Reshaping a nanobody against YbeY

A loop phenylalanine stands out at this site on YbeY, an endoribonuclease from Enterobacterales. The starting nanobody gathers around it and reaches onto nearby strands and a helix. All structures and binding effects here are predicted by computer, not measured in a laboratory.

Target: MNQVILNLQVACDSLCGLPHKLTFIRWLKIILYSYHNRKTEITIRLVDENESCALNTQYRNKNYPTNILSFPFTPPTNIKTPLLGDLVICRQIVENEAHKQKKNLELHWAHIVTHGVLHLLGYNHLSNKETKNMNMMEQKIINKLGYHNTNYKKSK

Starting nanobody: QVQLVESGGGSVQAGGSLRLSCAASGSTSSIKQYGWFRQAPGKEREGVAALYALFGRTYYANSVKGRFTVSLDNAKNTVYLQMNSLKPEDTALYYCAASGAASGDYSDPEGYSYWGQGTQVTVSA

Folding the sequences together gives this model.
Amino acid sequence: MNQVILNLQVACDSLCGLPHKLTFIRWLKIILYSYHNRKTEITIRLVDENESCALNTQYRNKNYPTNILSFPFTPPTNIKTPLLGDLVICRQIVENEAHKQKKNLELHWAHIVTHGVLHLLGYNHLSNKETKNMNMMEQKIINKLGYHNTNYKKSK
Amino acid sequence: QVQLVESGGGSVQAGGSLRLSCAASGSTSSIKQYGWFRQAPGKEREGVAALYALFGRTYYANSVKGRFTVSLDNAKNTVYLQMNSLKPEDTALYYCAASGAASGDYSDPEGYSYWGQGTQVTVSA
Repeated sequence: MNQVILNLQVACDSLCGLPHKLTFIRWLKIILYSYHNRKTEITIRLVDENESCALNTQYRNKNYPTNILSFPFTPPTNIKTPLLGDLVICRQIVENEAHKQKKNLELHWAHIVTHGVLHLLGYNHLSNKETKNMNMMEQKIINKLGYHNTNYKKSK
Repeated sequence: QVQLVESGGGSVQAGGSLRLSCAASGSTSSIKQYGWFRQAPGKEREGVAALYALFGRTYYANSVKGRFTVSLDNAKNTVYLQMNSLKPEDTALYYCAASGAASGDYSDPEGYSYWGQGTQVTVSA
């Protein structure tokens, strides 16, 4: 049985409306089902816009907040660790995207987490082929999470 | 561009201690991880310790766990490897390495794009 170790850090000013730790763990177990037969560790840090912008500036030279930053860890040869890497997610951007696109908020969180974990696993979208491959994998995982054919309801 | 310069190597008797330094210069703010590697004569280079700069986590090869400690001084952009209880088996050329996050790509198989020239550690029985 694959064990997922989630280190959840909540650095947001408000805790209201964030997914619970157990919800993140459920998502991670399904996302990682096919990739590891052993313990996997991920840190998810939930932040507000200022910290997202600071990290995006420092690591990507972009002076604006973003929905997720993915920081894969590659251990040196001969060092064994369950750490896959870290995800830093800006709650305001996720919530605003779901609202603007009339998407179910929980589904959008799950999609953002799936996207981030695929980056930790080495997927990217630097070419058209890589983008198509990553998008197909994201959709497959979202279907496994039980969000298949879920259309976002139009909100009033 | 990042440059790494190691120092602090030398000769020591078994049971002794050394502290290696790795001074980083250039575009250091985007470095996400540092690693220490070593290569003994006739052997392949192996990982010794790693520091993941985001959140400051450290990792060690089993052969050095409990004896070596890696740390980072952000103000000086310097990574240290404190080596205690040294053994003759620790004799090697020690390298500092870093992985920048400028693109986020995994093009380097070990994930390290910048390497120092190495510093020699010799441990006599």

Numbering is sequential along each chain, not an antibody scheme. Edited residues are the binder's, and the partners they touch are the target's. Each design is compared with the incumbent, the best so far.

1. What do Tyr52→Leu, Pro109→Met and Tyr112→Leu do? Tyr52, in CDR2, hydrogen-bonds to the Phe71 backbone and touches Phe73, Leu83 and Asp86. In CDR3, Tyr112 touches Pro76 and Pro109 has no lasting partner. Result: the design outperforms in silico and becomes the incumbent. Leu52 keeps only Phe73, the other two make no lasting contact, and binder Arg57 gains a salt bridge to Glu41. A smaller residue may let CDR2 settle better.

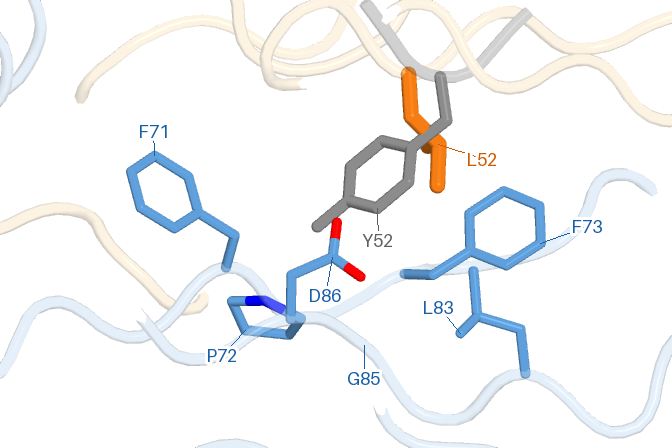
Tyr52→Leu near target Phe71, Phe73 and Asp86, with the old side chain gray, the new orange and the target blue. Here and below, any dashes link polar atoms that lie close in one sampled model; the discussion ignores those that don't recur across predictions.

2. How do Arg57→Lys, Tyr59→Gln, Ala101→Ser and Glu110→Asn fare? Arg57 bonds to Glu41, Thr43 and Asp86, while binder Tyr59 lies against Phe73, Thr81 and Leu83. Ala101 grazes target Tyr59, and Glu110 is unengaged. Result: the predicted effect is positive, and all four stay. Lys57 keeps Thr43 and Asp86 and adds Leu83. New hydrogen bonds, from Gln59 to Thr81 and Ser101 to the target's Tyr59 backbone, may contribute.

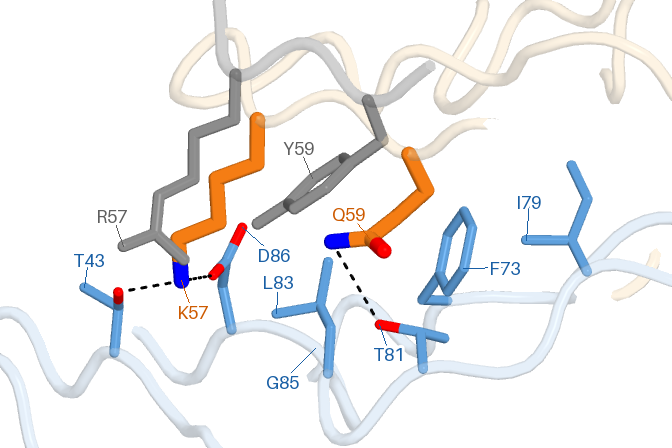
Tyr59→Gln and Arg57→Lys near target Thr43, Thr81 and Asp86.

3. What about Ile31→Phe and Asp105→Ser? Ile31, in CDR1, grazes target Tyr59, and Asp105 has a backbone hydrogen bond with Arg60. Result: superior by the score, this design takes over. Phe31 merely brushes Tyr59, and Ser105 brushes Leu126. The benefit may be indirect, since binder Ser29 and Ser30 now nestle against the helix at Gln58 and Tyr59.

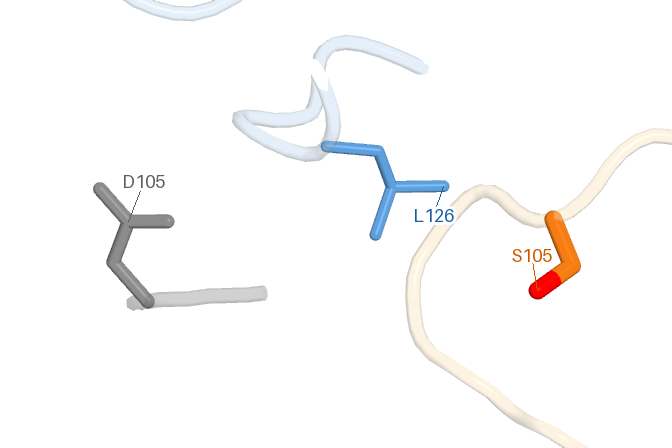
Asp105→Ser near target Leu126, with the old binder laid onto the new pose.

4. Do Ser30→Asp, Phe31→Tyr and Leu54→Val matter? Ser30 pairs backbones with Gln58, Phe31 brushes Tyr59, and Leu54 touches Leu55 and Phe71. Result: the design is level in silico, so the incumbent stays. Asp30 adds a hydrogen bond to Gln58. Val54 keeps Phe71 and trades Leu55 for Tyr59 and Asp86, suggesting that another compact hydrophobe fits.

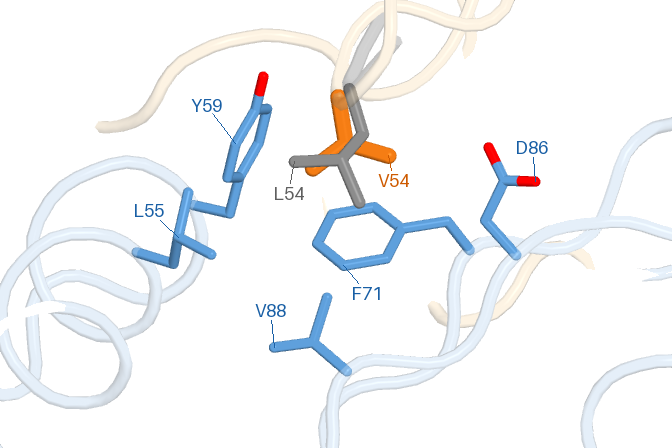
Leu54→Val near target Leu55, Tyr59 and Phe71.

5. What follows from Ser30→Leu, Leu52→Phe, Phe55→Tyr and Lys57→Leu? Ser30 meets Gln58, and Leu52 now touches Phe71, Phe73 and Gly85. Phe55 covers Gln9, Thr43, Arg45 and Asp86, and Lys57 salt-bridges Asp86. Result: the design underperforms badly in silico. No reliable binding arrangement emerges to explain why, though leucine cannot replace the lysine's charge.

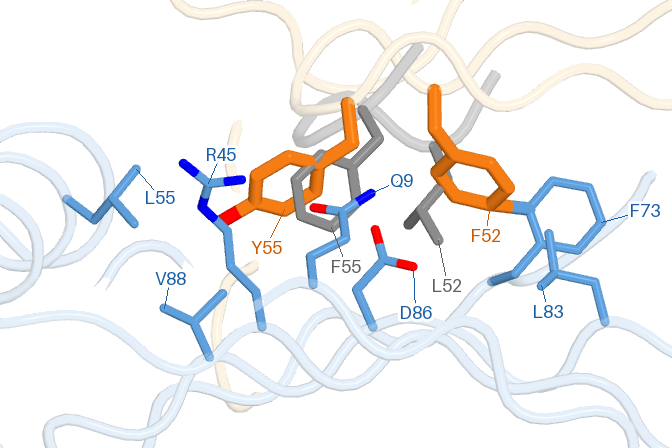
Phe55→Tyr and Leu52→Phe near target Arg45, Phe73 and Asp86.

6. What do Ser107→Gly and Met109→Pro change? Neither old CDR3 residue has a lasting partner. Result: the predicted effect is neutral, and the incumbent remains. Neither replacement engages the target, which hints that the earlier methionine edit contributed little.

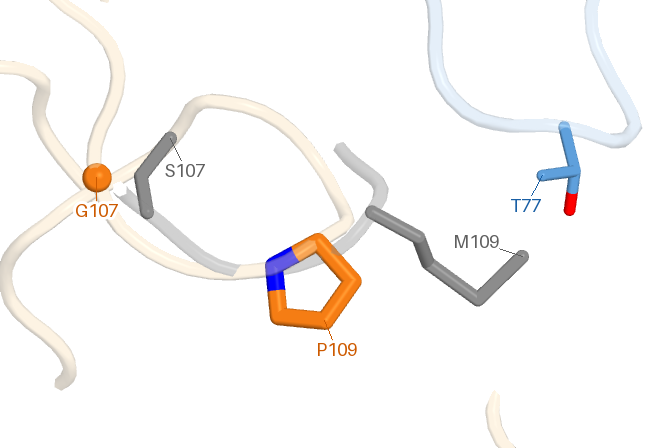
Met109→Pro and Ser107→Gly, with target Thr77.

7. How do Ser29→Asn, Lys32→Thr, Leu54→Lys and Asn110→Phe compare? Ser29 hydrogen-bonds to the target's Tyr59 backbone. Lys32 bonds to the Ser70 backbone and, like Leu54, touches Phe71. Asn110 is unengaged. Result: the design is far inferior by the score. Both hydrogen bonds vanish, although Phe110 reaches Pro72 and Gly122. Lys54 puts a positive charge beside Arg45, a plausible source of repulsion.

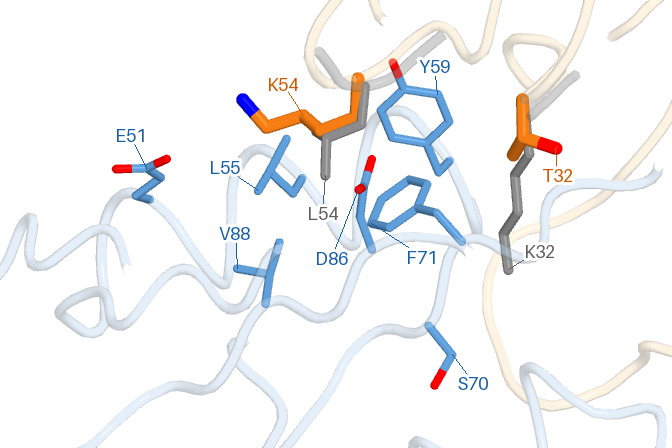
Leu54→Lys and Lys32→Thr near target Leu55, Tyr59 and Phe71.

8. And Gln33→Phe, Ala53→Lys and Phe55→Ser? Gln33 touches Phe73 and bonds to the Thr74 backbone, Ala53 skims Tyr59, and Phe55 covers the strands. Result: the predicted effect is strongly negative. The binder shifts, Phe33 loses the Thr74 bond, and binder Ser30 leaves Gln58. Ser55 bonds to Gln9 and Asp86 but probably cannot replace the ring's broad surface.

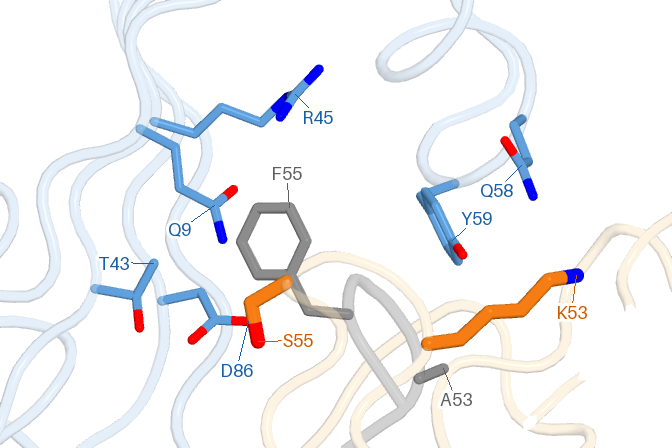
Phe55→Ser and Ala53→Lys near target Gln9, Tyr59 and Asp86.

9. What happens with Leu52→His and Leu54→Trp? The two leucines flank target Phe71. Result: in silico, the design underperforms by a wide margin. Yet His52 hydrogen-bonds to Asp86 and the Phe71 and Pro72 backbones, and Trp54 adds Tyr59 and Val88. The contacts do not explain the loss, though crowding or burial of a polar ring might.

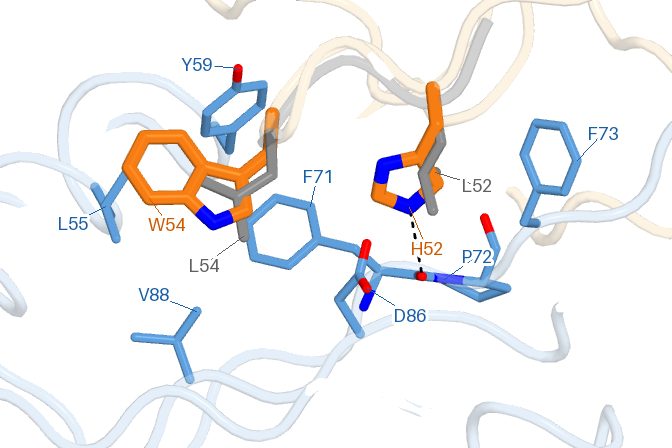
Leu52→His and Leu54→Trp near target Phe71, Phe73 and Asp86.

10. Where do Ser30→Lys, Phe31→Val, Leu52→Asp and Phe55→Tyr lead? Ser30 and Phe31 face the helix, Leu52 meets Phe71 and Phe73, and Phe55 lies over the strands. Result: the design is much inferior by the score and has no dependable docking. Aspartate would bring charge into an oily patch near Asp86, one possible cause.

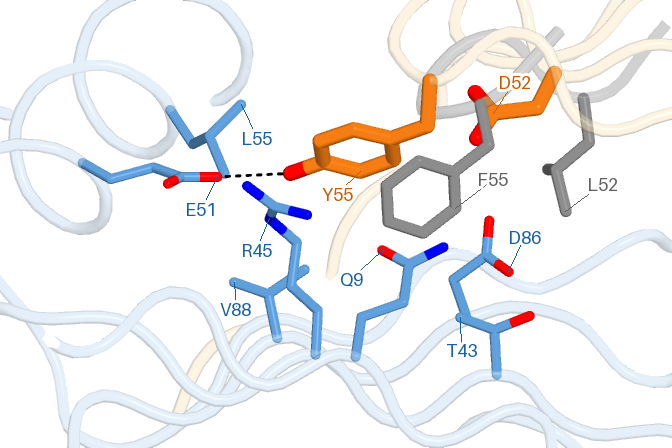
Phe55→Tyr and Leu52→Asp near target Thr43, Arg45 and Asp86.

11. What comes of Thr28→Leu, Gln33→Ser, Leu52→His and Lys57→Val? Thr28 skims Asn61, Gln33 and Leu52 touch Phe73, and Lys57 bonds to Thr43 and Asp86. Result: the predicted effect is sharply negative. The binder's placement is uncertain, so blame is hard to assign, but valine can make neither of the lysine's bonds.

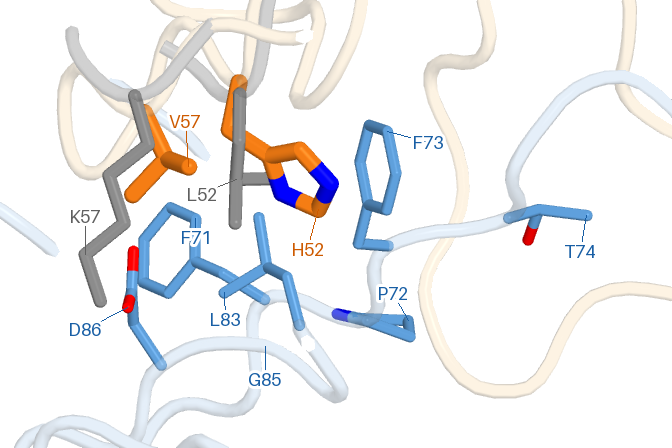
Leu52→His and Lys57→Val near target Phe73 and Asp86, with the variant laid onto the incumbent's pose.

12. How do Thr28→Ser, Phe55→Trp and Ser101→Gly perform? Thr28 and Ser101 lightly touch Asn61 and Tyr59 respectively, while Phe55 spans Gln9, Thr43, Arg45 and Asp86. Result: the design underperforms in silico. Trp55 gains a hydrogen bond to Asp86 but loses Gln9 and Thr43, suggesting a poorer fit on the strands.

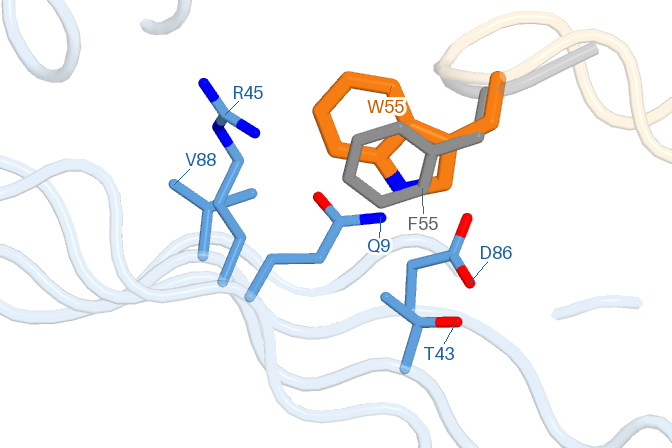
Phe55→Trp near target Gln9, Thr43, Arg45 and Asp86.

13. What about Leu52→Ser and Ser103→Thr? Leu52 touches Phe71, Phe73 and Gly85, whereas Ser103 has no lasting partner. Result: by the score, the design is inferior. Thr103 is also unengaged, and Ser52 retains only Phe73, probably leaving this hydrophobic spot underfilled.

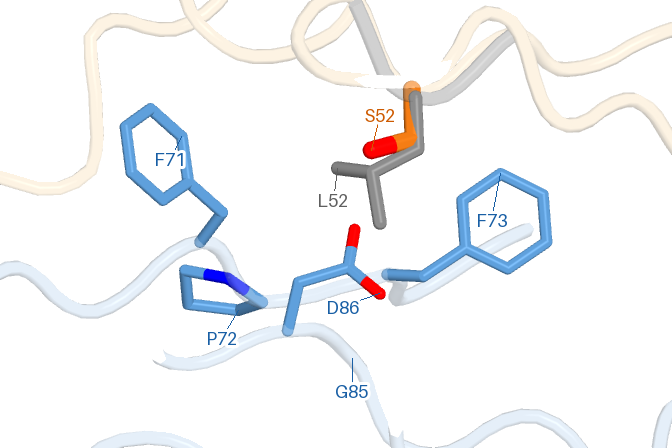
Leu52→Ser near target Phe71, Phe73 and Gly85.

14. What do Ser29→Ala, Ala53→Val, Ser103→Ala and Gly111→Arg bring? Ser29 bonds to the Tyr59 backbone and touches Arg60, Ala53 skims Tyr59, and the CDR3 pair is unengaged. Result: the predicted effect is negative. Ala29 only grazes Gln58, and binder Leu52 loses Phe71. The missing serine hydroxyl may loosen the hold on the helix.

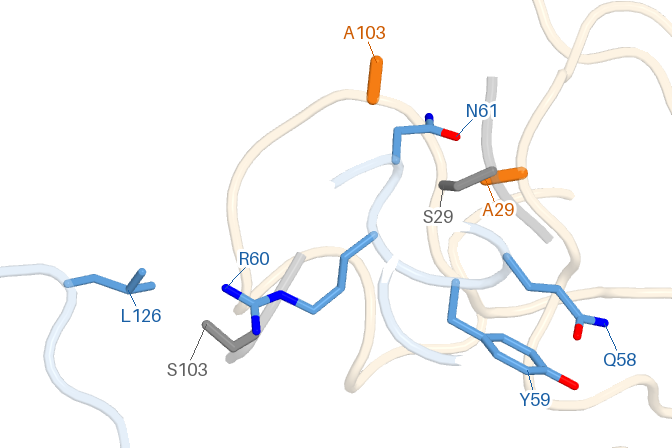
Ser29→Ala and Ser103→Ala near target Tyr59, Arg60 and Leu126.

15. How do Thr28→Ser, Lys32→Ile, Gln59→Arg and Ala102→Asn do? Thr28 skims Asn61, and Ala102 is unengaged. Lys32 meets Ser70 and Phe71, while Gln59 touches Phe73 and bonds to Thr81. Result: the design outperforms in silico and replaces the incumbent. Ile32 fits against target Tyr59, Phe71 and Pro72. Arg59 keeps the glutamine's contacts, adds Leu83 and salt-bridges Glu41. Hydrophobic packing and charge pairing could both help.

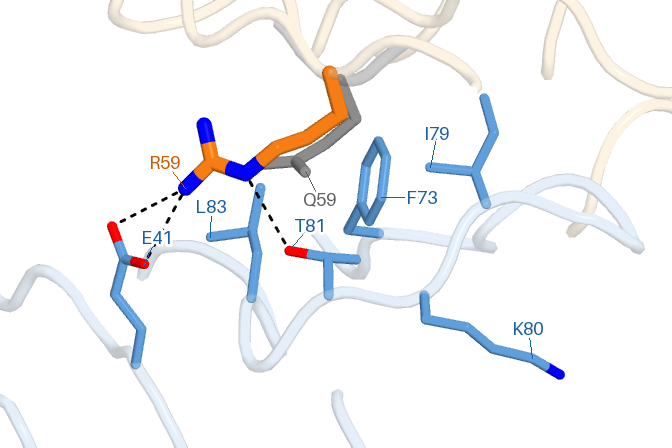
Gln59→Arg near target Glu41, Phe73 and Thr81.

16. What follows from Ser29→Leu, Leu54→Tyr, Lys57→Met and Ser103→Glu? Ser29 bonds to the Tyr59 backbone, Leu54 touches Leu55 and Phe71, Lys57 bonds to Thr43 and Asp86, and Ser103 is unengaged. Result: the design heavily underperforms in silico. Tyr54 bonds to Arg45 and Glu51, but Leu29 loses the serine's hydrogen bond and Met57 keeps only Leu83. The missing salt bridge is a likely contributor.

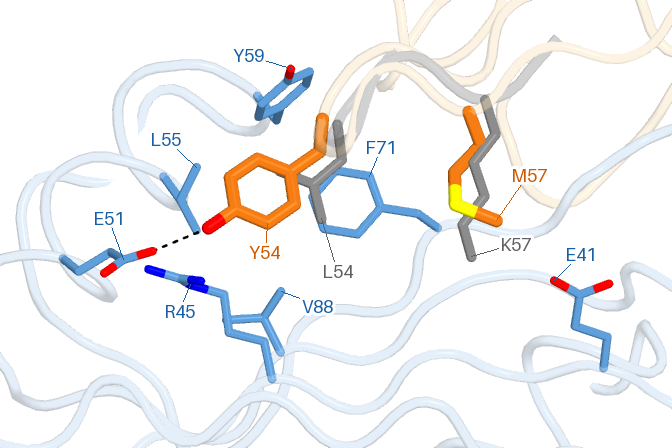
Leu54→Tyr and Lys57→Met near target Arg45, Glu51 and Phe71.

Design 15 is the overall best. It builds on designs 1, 2 and 3 and is far superior to the start by the score, with a confidently predicted interface.

Final nanobody: QVQLVESGGGSVQAGGSLRLSCAASGSSSSFIQYGWFRQAPGKEREGVAALLALFGKTRYANSVKGRFTVSLDNAKNTVYLQMNSLKPEDTALYYCAASGSNSGSYSDMNGLSYWGQGTQVTVSA

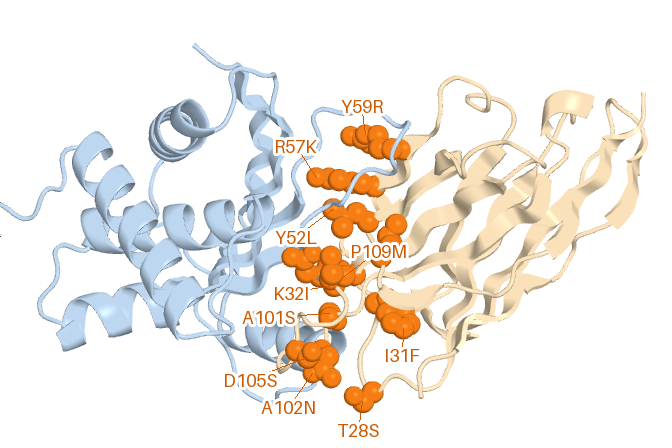
The final complex, with the target pale blue, the binder pale orange and side chains that differ from the start as orange spheres.

What does YbeY want? Edits came in groups, so individual preferences are inferences. The predictions favor medium-sized aliphatic side chains around target Phe71 and Phe73: binder Ile32, Leu52, and leucine or valine at 54. They favor Phe55 over the strands, with positive charges at binder 57 and 59 facing target Asp86 and Glu41. Binder Ser29 and Ser30 hold the helix, while Gln33 and framework Phe37 hold the loop from Phe73 to Pro76. Much of CDR3 makes little contact.

The predictions disfavor polar or aromatic residues at binder 52, large rings or lysine at 54, replacing Ser29 or Phe55, and removing the charge at 57. Extra hydrogen bonds alone do not ensure better predicted binding.